Designing a nanobody against a mercuric transport protein

Our starting design is a 115-residue nanobody, modelled against helices and neighbouring loops of the mercuric transport protein periplasmic component from Betaproteobacteria. All structures and binding effects here are computed rather than measured, and they may be mistaken.

Target: MRNILMIAATNLWVSVALAGAPQTVTLDVKNMYCDLCPVTVRKSLEHVPGVAEAKVDFAQKTATVKFDPDRATAAVLVKATTDAGFPSAVHK

Starting design: QVQLVESGGGLVQAGGSLRLSCAASGFTLSPALIAWYRQAPGKEREWVAAIIYIDDETKYADSVKGRFTISRDNAKNTVYLQMNSLKPEDTAVYYCYVPGYGEYWGQGTQVTVSA

Numbering runs sequentially along each chain, not by an antibody scheme. The binder's CDR1 rests against the target's Leu36, Thr40, Asp83 and Ala84. CDR2 lies along the helix bearing the target's Lys43, and CDR3 meets target loops around Asn31, Cys34 and Gly85. Mutations are always in the binder, and each design is compared with the parent, the best so far.

We begin with Tyr53Trp and Gly102Arg. Tyr53 has no steady target contact, and Gly102 only grazes the target's Asn31. Would this pair leave the nanobody binding any differently from the parent?

Prediction: Yes, more weakly. No reliable pose emerges, and we cannot tell which mutation is responsible. The starting design remains the parent.

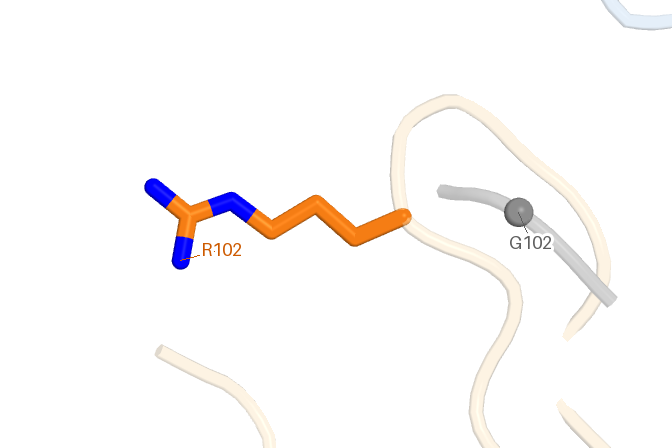
Gly102Arg, with no target residue near enough to draw; close-ups show the old side chain in gray, the new in orange and target residues in blue. Each close-up shows one of several predicted models, with close polar atoms joined by dashes; a bond that most other predictions lack is treated as absent in the text.

Now take Gly102His alone, at that same glycine beside the target's Asn31. Should we expect it to leave binding intact, or change it?

Prediction: Change it, for the worse. The placement becomes uncertain. With so little contact to lose, the cause may lie in the shape of this loop.

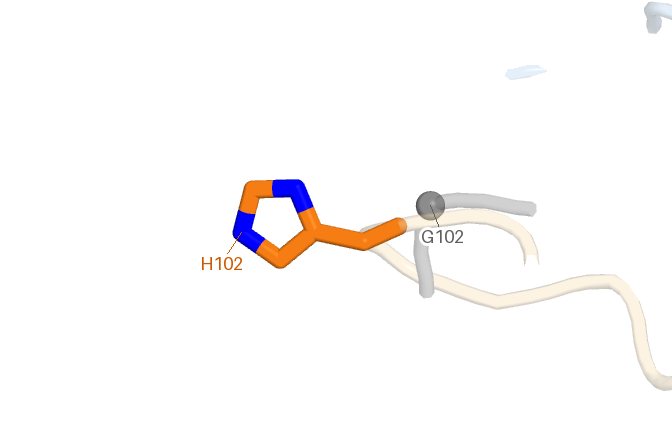
Gly102His laid onto the parent's pose, with no target residue near enough to draw.

Asp55 in CDR2 lies against the target's Lys43 and forms a salt bridge with it. Is the Asp55Arg variant a stronger binder?

Prediction: No, it is a far weaker one, with no dependable pose. Arginine puts a positive charge beside the lysine, probably turning attraction into repulsion.

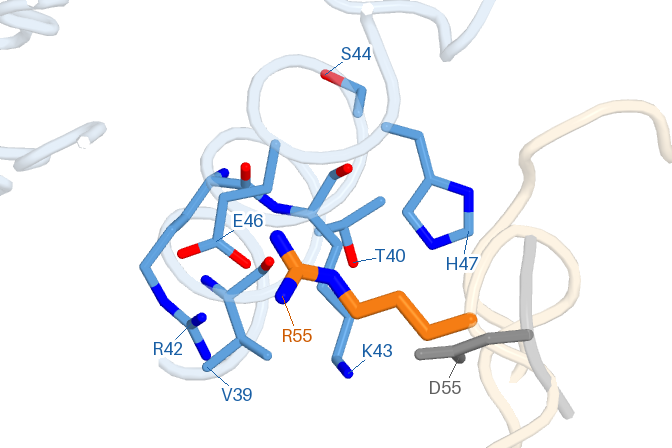
Asp55Arg laid onto the parent's pose, near the target's Arg42, Lys43, Glu46 and His47.

Next door, Ile54 rests on the target's Lys43, Ser44 and His47. Does Ile54Tyr make the nanobody a weaker binder?

Prediction: Not weaker, just about equivalent. Tyrosine covers the same residues, suggesting room for a ring. Elsewhere, the binder's Tyr101 trades its contacts with the target's Asp83 and Gly85 for Pro87. We keep the parent.

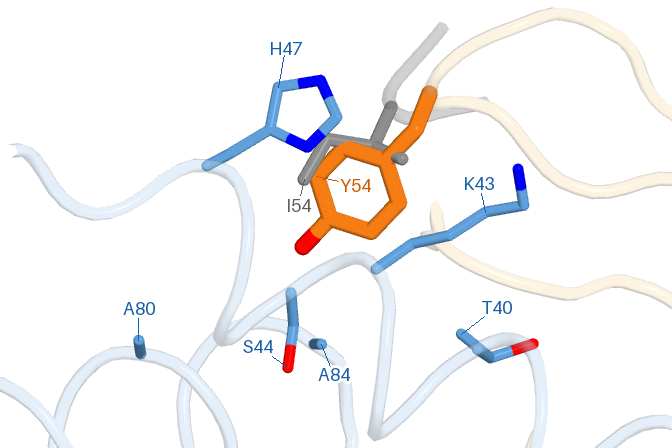
Ile54Tyr beside the target's Lys43, Ser44 and His47.

If Ile54Thr, on that same patch, were the only difference from the parent, would binding remain the same?

Prediction: No, it would decrease, and the pose is uncertain. Threonine is smaller and more polar, so it may cover the helix less well than isoleucine or tyrosine.

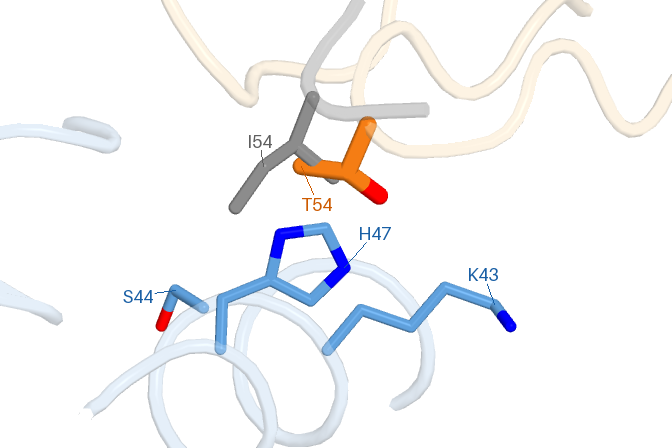
Ile54Thr with the target's Lys43, Ser44 and His47.

In CDR3, Pro99 sits against the target's Cys34 and Cys37. What is your verdict on Pro99Phe: a help, a hindrance, or neither?

Prediction: A hindrance, leaving no trustworthy pose. Proline is compact and restrains the backbone, and phenylalanine may be a poor substitute on both grounds.

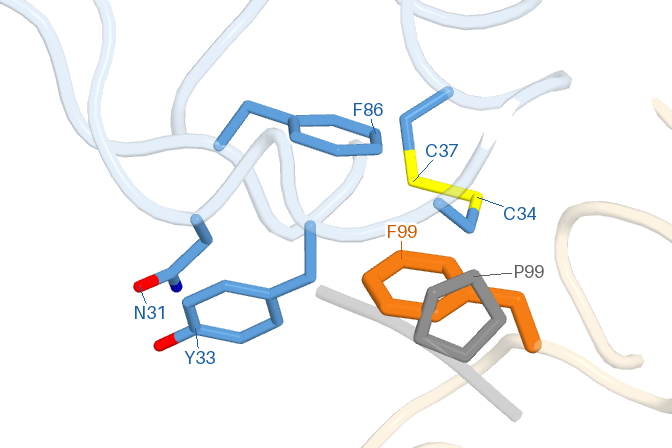
Pro99Phe near the target's Tyr33, Cys34, Cys37 and Phe86.

Return to Asp55 and its salt bridge with the target's Lys43. Would Asp55Asn leave the nanobody binding any differently?

Prediction: Yes, much more weakly, with no settled pose. Asparagine has nearly the shape of aspartate but is neutral, which points to the negative charge as what matters.

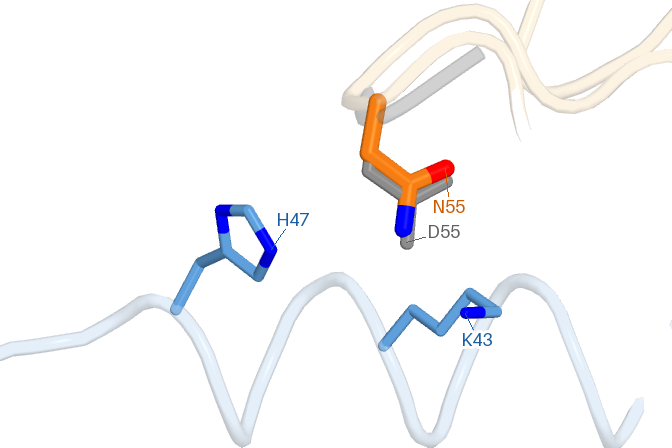
Asp55Asn laid onto the parent's pose, with the target's Lys43 and His47.

Consider Ala32Lys, Gly100Asn and Tyr101Gly together. Ala32 touches the target's Ala84, and the Gly100 backbone hydrogen-bonds to its Asn31. Tyr101 rests on the target's Gly85 and bonds to its Asp83 backbone. Should we expect binding to stay intact, or change?

Prediction: Change, for the better. Lys32 keeps the Ala84 contact and takes over the bond to Asp83. Asn100 only brushes the target, but Gly101 bonds backbone to backbone with Gly85, and the binder's Gly102 now bonds to Asn31. Shedding the ring may let the loops draw closer, though no single mutation can be credited. This becomes the parent.

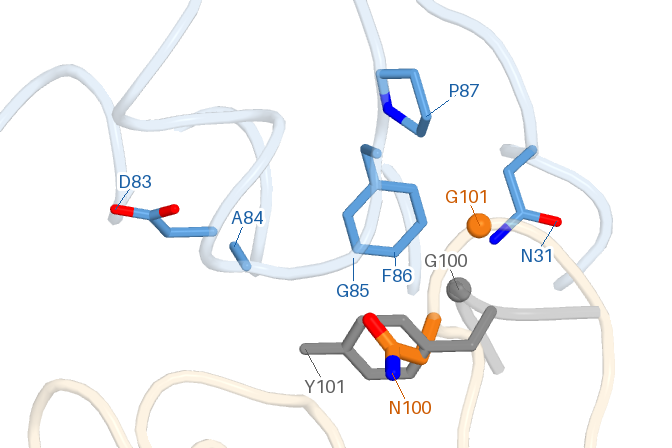
Tyr101Gly and Gly100Asn near the target's Asn31, Asp83, Gly85 and Pro87.

In this parent, the Gly102 backbone holds the target's Asn31. Is the Gly102Arg variant a stronger binder?

Prediction: Yes, stronger, and it becomes the parent. Arg102 keeps the backbone bond, while the binder's Ile52 loses touch with the target's Thr40, so contacts do not explain the gain. This mutation was in our first, unfavorable pair; its effect may depend on its neighbours.

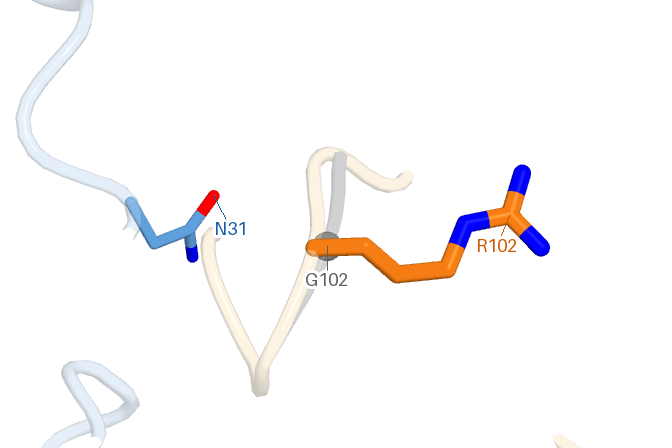
Gly102Arg beside the target's Asn31.

Next come Lys32Arg, Pro99Gly and Asn100Asp. Lys32 bonds to the target's Asp83 backbone and touches its Ala84. Pro99 now rests on the target's Phe86, and Asn100 skims its Asn31 and Gly85. Do these make a weaker binder?

Prediction: Yes, far weaker, with no credible pose. Exchanging proline for flexible glycine could loosen CDR3, but the other mutations may contribute.

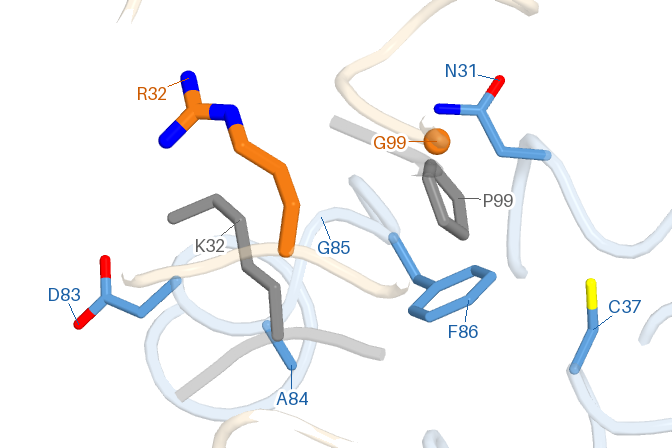
Pro99Gly and Lys32Arg near the target's Cys37, Asp83, Ala84 and Phe86.

Ile52 lies against the target's Val39 and Lys43. If Ile52Gly were the only difference, would binding remain the same?

Prediction: No, it would fall sharply, and the placement is unresolved. Removing the side chain probably leaves a gap against the valine and the lysine's hydrocarbon stem.

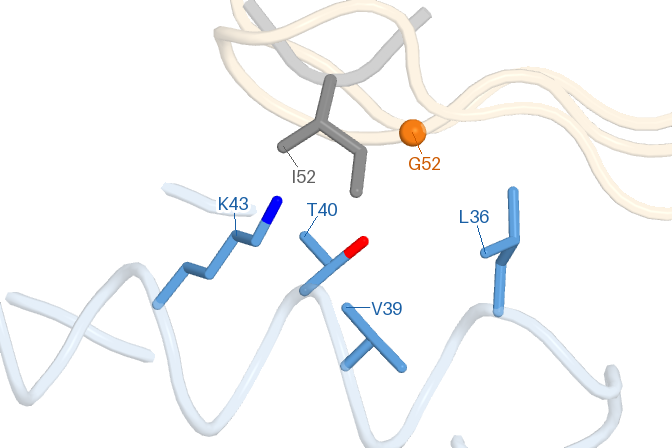
Ile52Gly with the target's Leu36, Val39, Thr40 and Lys43.

Gly101 pairs its backbone with that of the target's Gly85. Is Gly101Phe a help, a hindrance, or neither?

Prediction: A major hindrance, yielding no reliable pose. The starting design accommodates tyrosine here, but the loop's present backbone pairing may leave no room for a ring.

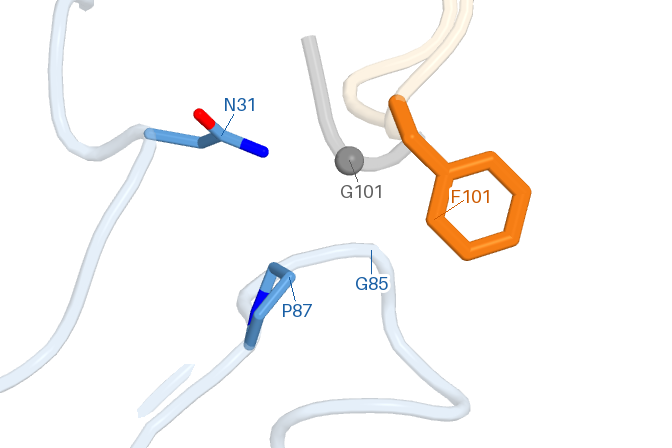
Gly101Phe near the target's Asn31, Gly85 and Pro87.

Now combine Pro31Arg and Tyr53Trp. Pro31 rests on the target's Asp83 and Ala84, while Tyr53 has no lasting contact. Would the nanobody bind any differently?

Prediction: Yes, more strongly. Arg31 only grazes the proline's former partners, but Trp53 spreads over the target's Thr40, Lys43, Ser44 and His47. The binder's Ile52 gains contact with Leu36 and a backbone bond to Thr40, while its Ile54 leaves Lys43 and Ser44 and its Lys32 leaves Ala84. The broad ring is a plausible cause, though it is never tested alone. This becomes the parent.

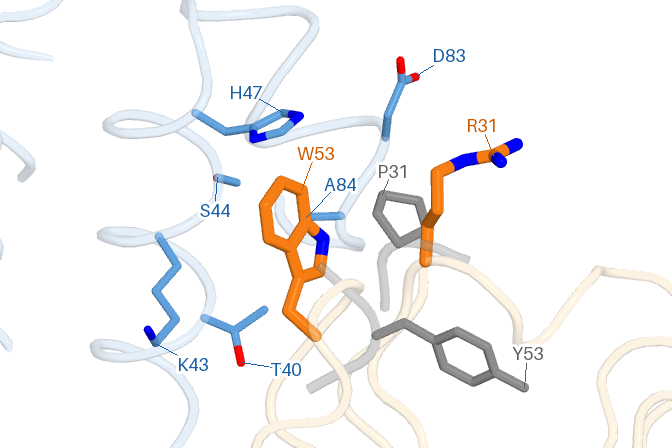
Tyr53Trp and Pro31Arg with the target's Thr40, Lys43, Ser44, His47, Asp83 and Ala84.

Take Ile52Leu with Asp55Val. Ile52 touches the target's Leu36, Val39 and Lys43 and bonds through its backbone to Thr40; Asp55 bridges to Lys43. Should we expect binding to stay intact, or change?

Prediction: Change, for the worse. Leu52 keeps only Val39 and Lys43, and Val55 touches Lys43 without a salt bridge. The binder's Trp53 slips off Thr40, though its Lys32 regains Ala84. Both altered shape and lost charge could matter. The parent stays.

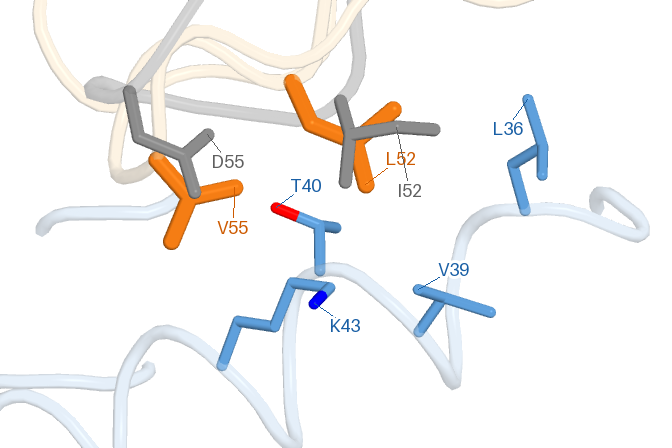
Ile52Leu and Asp55Val with the target's Leu36, Val39, Thr40 and Lys43.

Arg31 lightly meets the target's Asp83 and Ala84, and Tyr97 rests on its Cys34. Is the variant with Arg31Tyr and Tyr97Glu a stronger binder?

Prediction: No, it is much weaker, and its pose is uncertain. Glutamate may be a poor partner for the largely nonpolar cysteine, but we cannot separate the two effects.

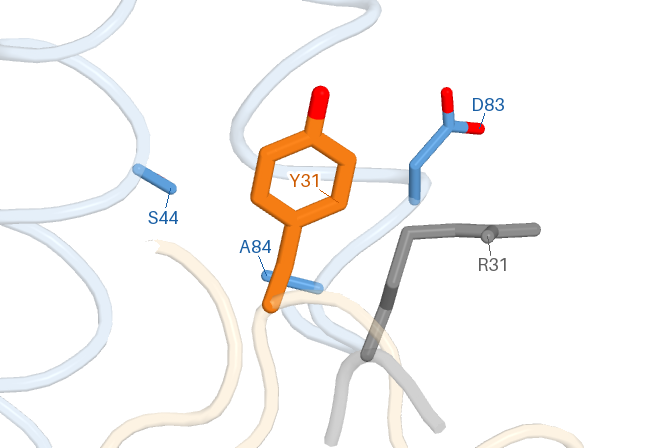
Arg31Tyr near the target's Ser44, Asp83 and Ala84.

Consider Leu33Ile, Asp55Ala and Arg102Asn. Leu33 nestles against the target's Leu36, Cys37 and Thr40, Asp55 pairs with its Lys43, and the Arg102 backbone bonds to its Asn31. Do these make a weaker binder?

Prediction: Yes, far weaker, with no dependable placement. Losing the Asp55 charge may be enough, judging by Asp55Asn, although all three could contribute.

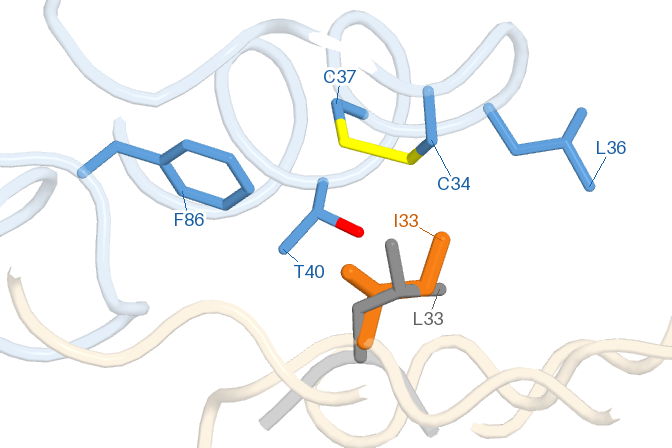
Leu33Ile among the target's Cys34, Leu36, Cys37, Thr40 and Phe86.

Glu57 also forms a salt bridge with the target's Lys43, and Gly101 holds its Gly85 backbone. If Glu57Gln and Gly101Ser were the only differences, would binding remain the same?

Prediction: No, it would drop greatly, and no clear pose emerges. Glutamine removes a charge, and serine may disturb the backbone pairing; either could be responsible.

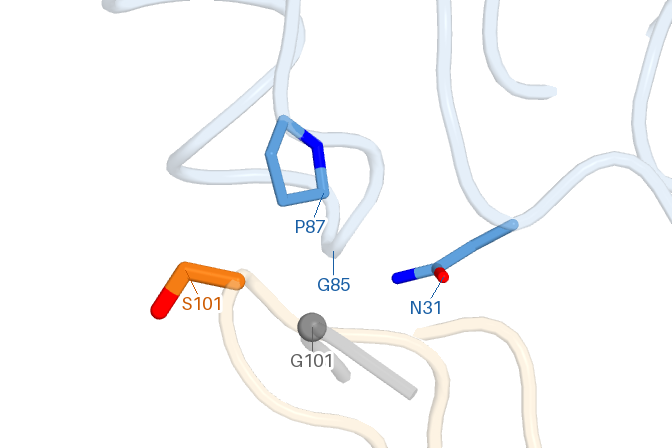
Gly101Ser near the target's Asn31, Gly85 and Pro87.

Now take Ile52Tyr, Gly101Leu and Arg102Lys. Ile52 fits against the target's helix from Leu36 to Lys43, while Gly101 and Arg102 make backbone bonds to its Gly85 and Asn31. A help, a hindrance, or neither?

Prediction: A severe hindrance, without a reliable pose. Crowding at 52 or 101 is plausible, but no mutation is isolated.

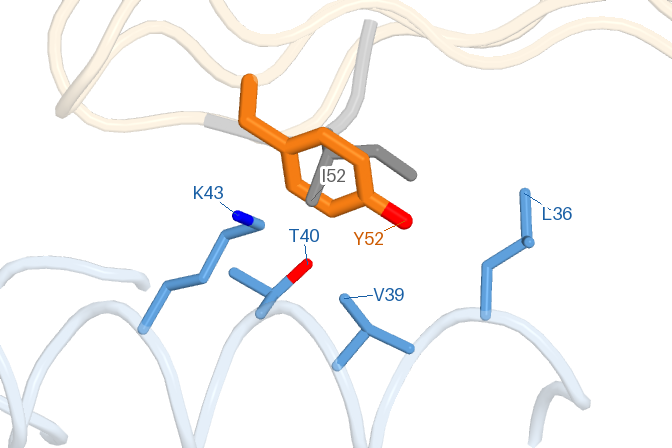
Ile52Tyr with the target's Leu36, Val39, Thr40 and Lys43.

Leu33 sits on the target's Leu36, Cys37 and Thr40. Would Leu33Phe leave the nanobody binding any differently?

Prediction: Yes, more weakly. Phe33 keeps Leu36 and Thr40 and reaches the target's Cys34 and Phe86, but loses Cys37. The binder's Arg31 gains a hydrogen bond to His47, its Lys32 touches Ala84 and its Glu57 rests on Lys43, while its Trp53 leaves Thr40. The ring may nudge the interface out of its best fit; added contacts need not mean an improvement.

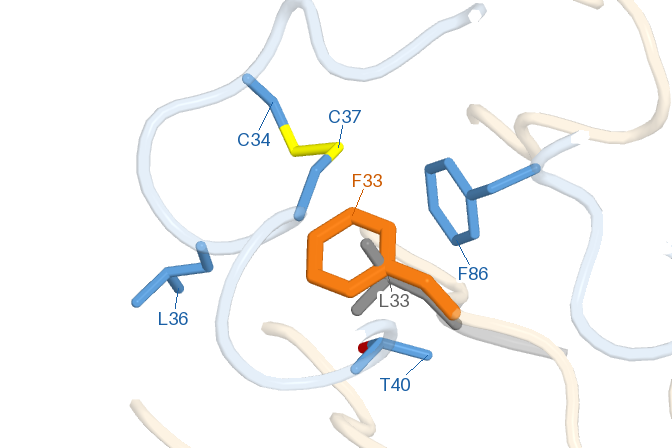
Leu33Phe among the target's Cys34, Leu36, Cys37, Thr40 and Phe86.

The best design overall is therefore the parent we have been holding, with Pro31Arg, Ala32Lys, Tyr53Trp, Gly100Asn, Tyr101Gly and Gly102Arg. It is predicted to bind far better than the start, and its interface is modelled with confidence.

Final design: QVQLVESGGGLVQAGGSLRLSCAASGFTLSRKLIAWYRQAPGKEREWVAAIIWIDDETKYADSVKGRFTISRDNAKNTVYLQMNSLKPEDTAVYYCYVPNGREYWGQGTQVTVSA

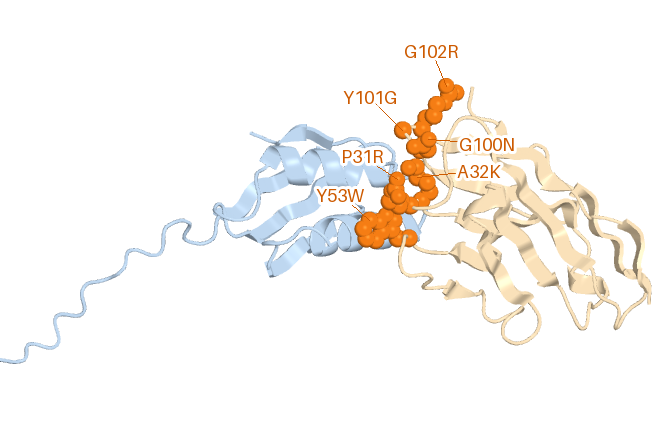
The whole final complex, with the target pale blue, the binder pale orange and side chains that differ from the start as orange spheres.

So what does this target want? Along its helix, the predictions favor negative charges at binder positions 55 and 57 facing Lys43, with the firmest evidence for Asp55. They favor medium-sized hydrophobic side chains, Leu33 and Ile52, against the target's Leu36 to Thr40 surface, and the broad Trp53 over its Thr40, Lys43, Ser44 and His47. The binder's Trp47 and Lys59 also touch Leu36, but are untested.

At the target's loops, the predictions favor compact Pro99 against Phe86, Gly101 pairing with the Gly85 backbone, and Arg102 with its backbone bonded to Asn31. The binder's Lys32 holds the Asp83 backbone, its Tyr97 covers Cys34, and its Glu103 meets Asn31 and Tyr33.

The same predictions argue against neutralizing or reversing the charge at 55, stripping the side chain from 52, placing a ring at 33 or 99, or adding bulk at 101 once its backbone is paired. They also suggest judging each mutation in context, since the same changes can appear in both unfavorable and favorable designs.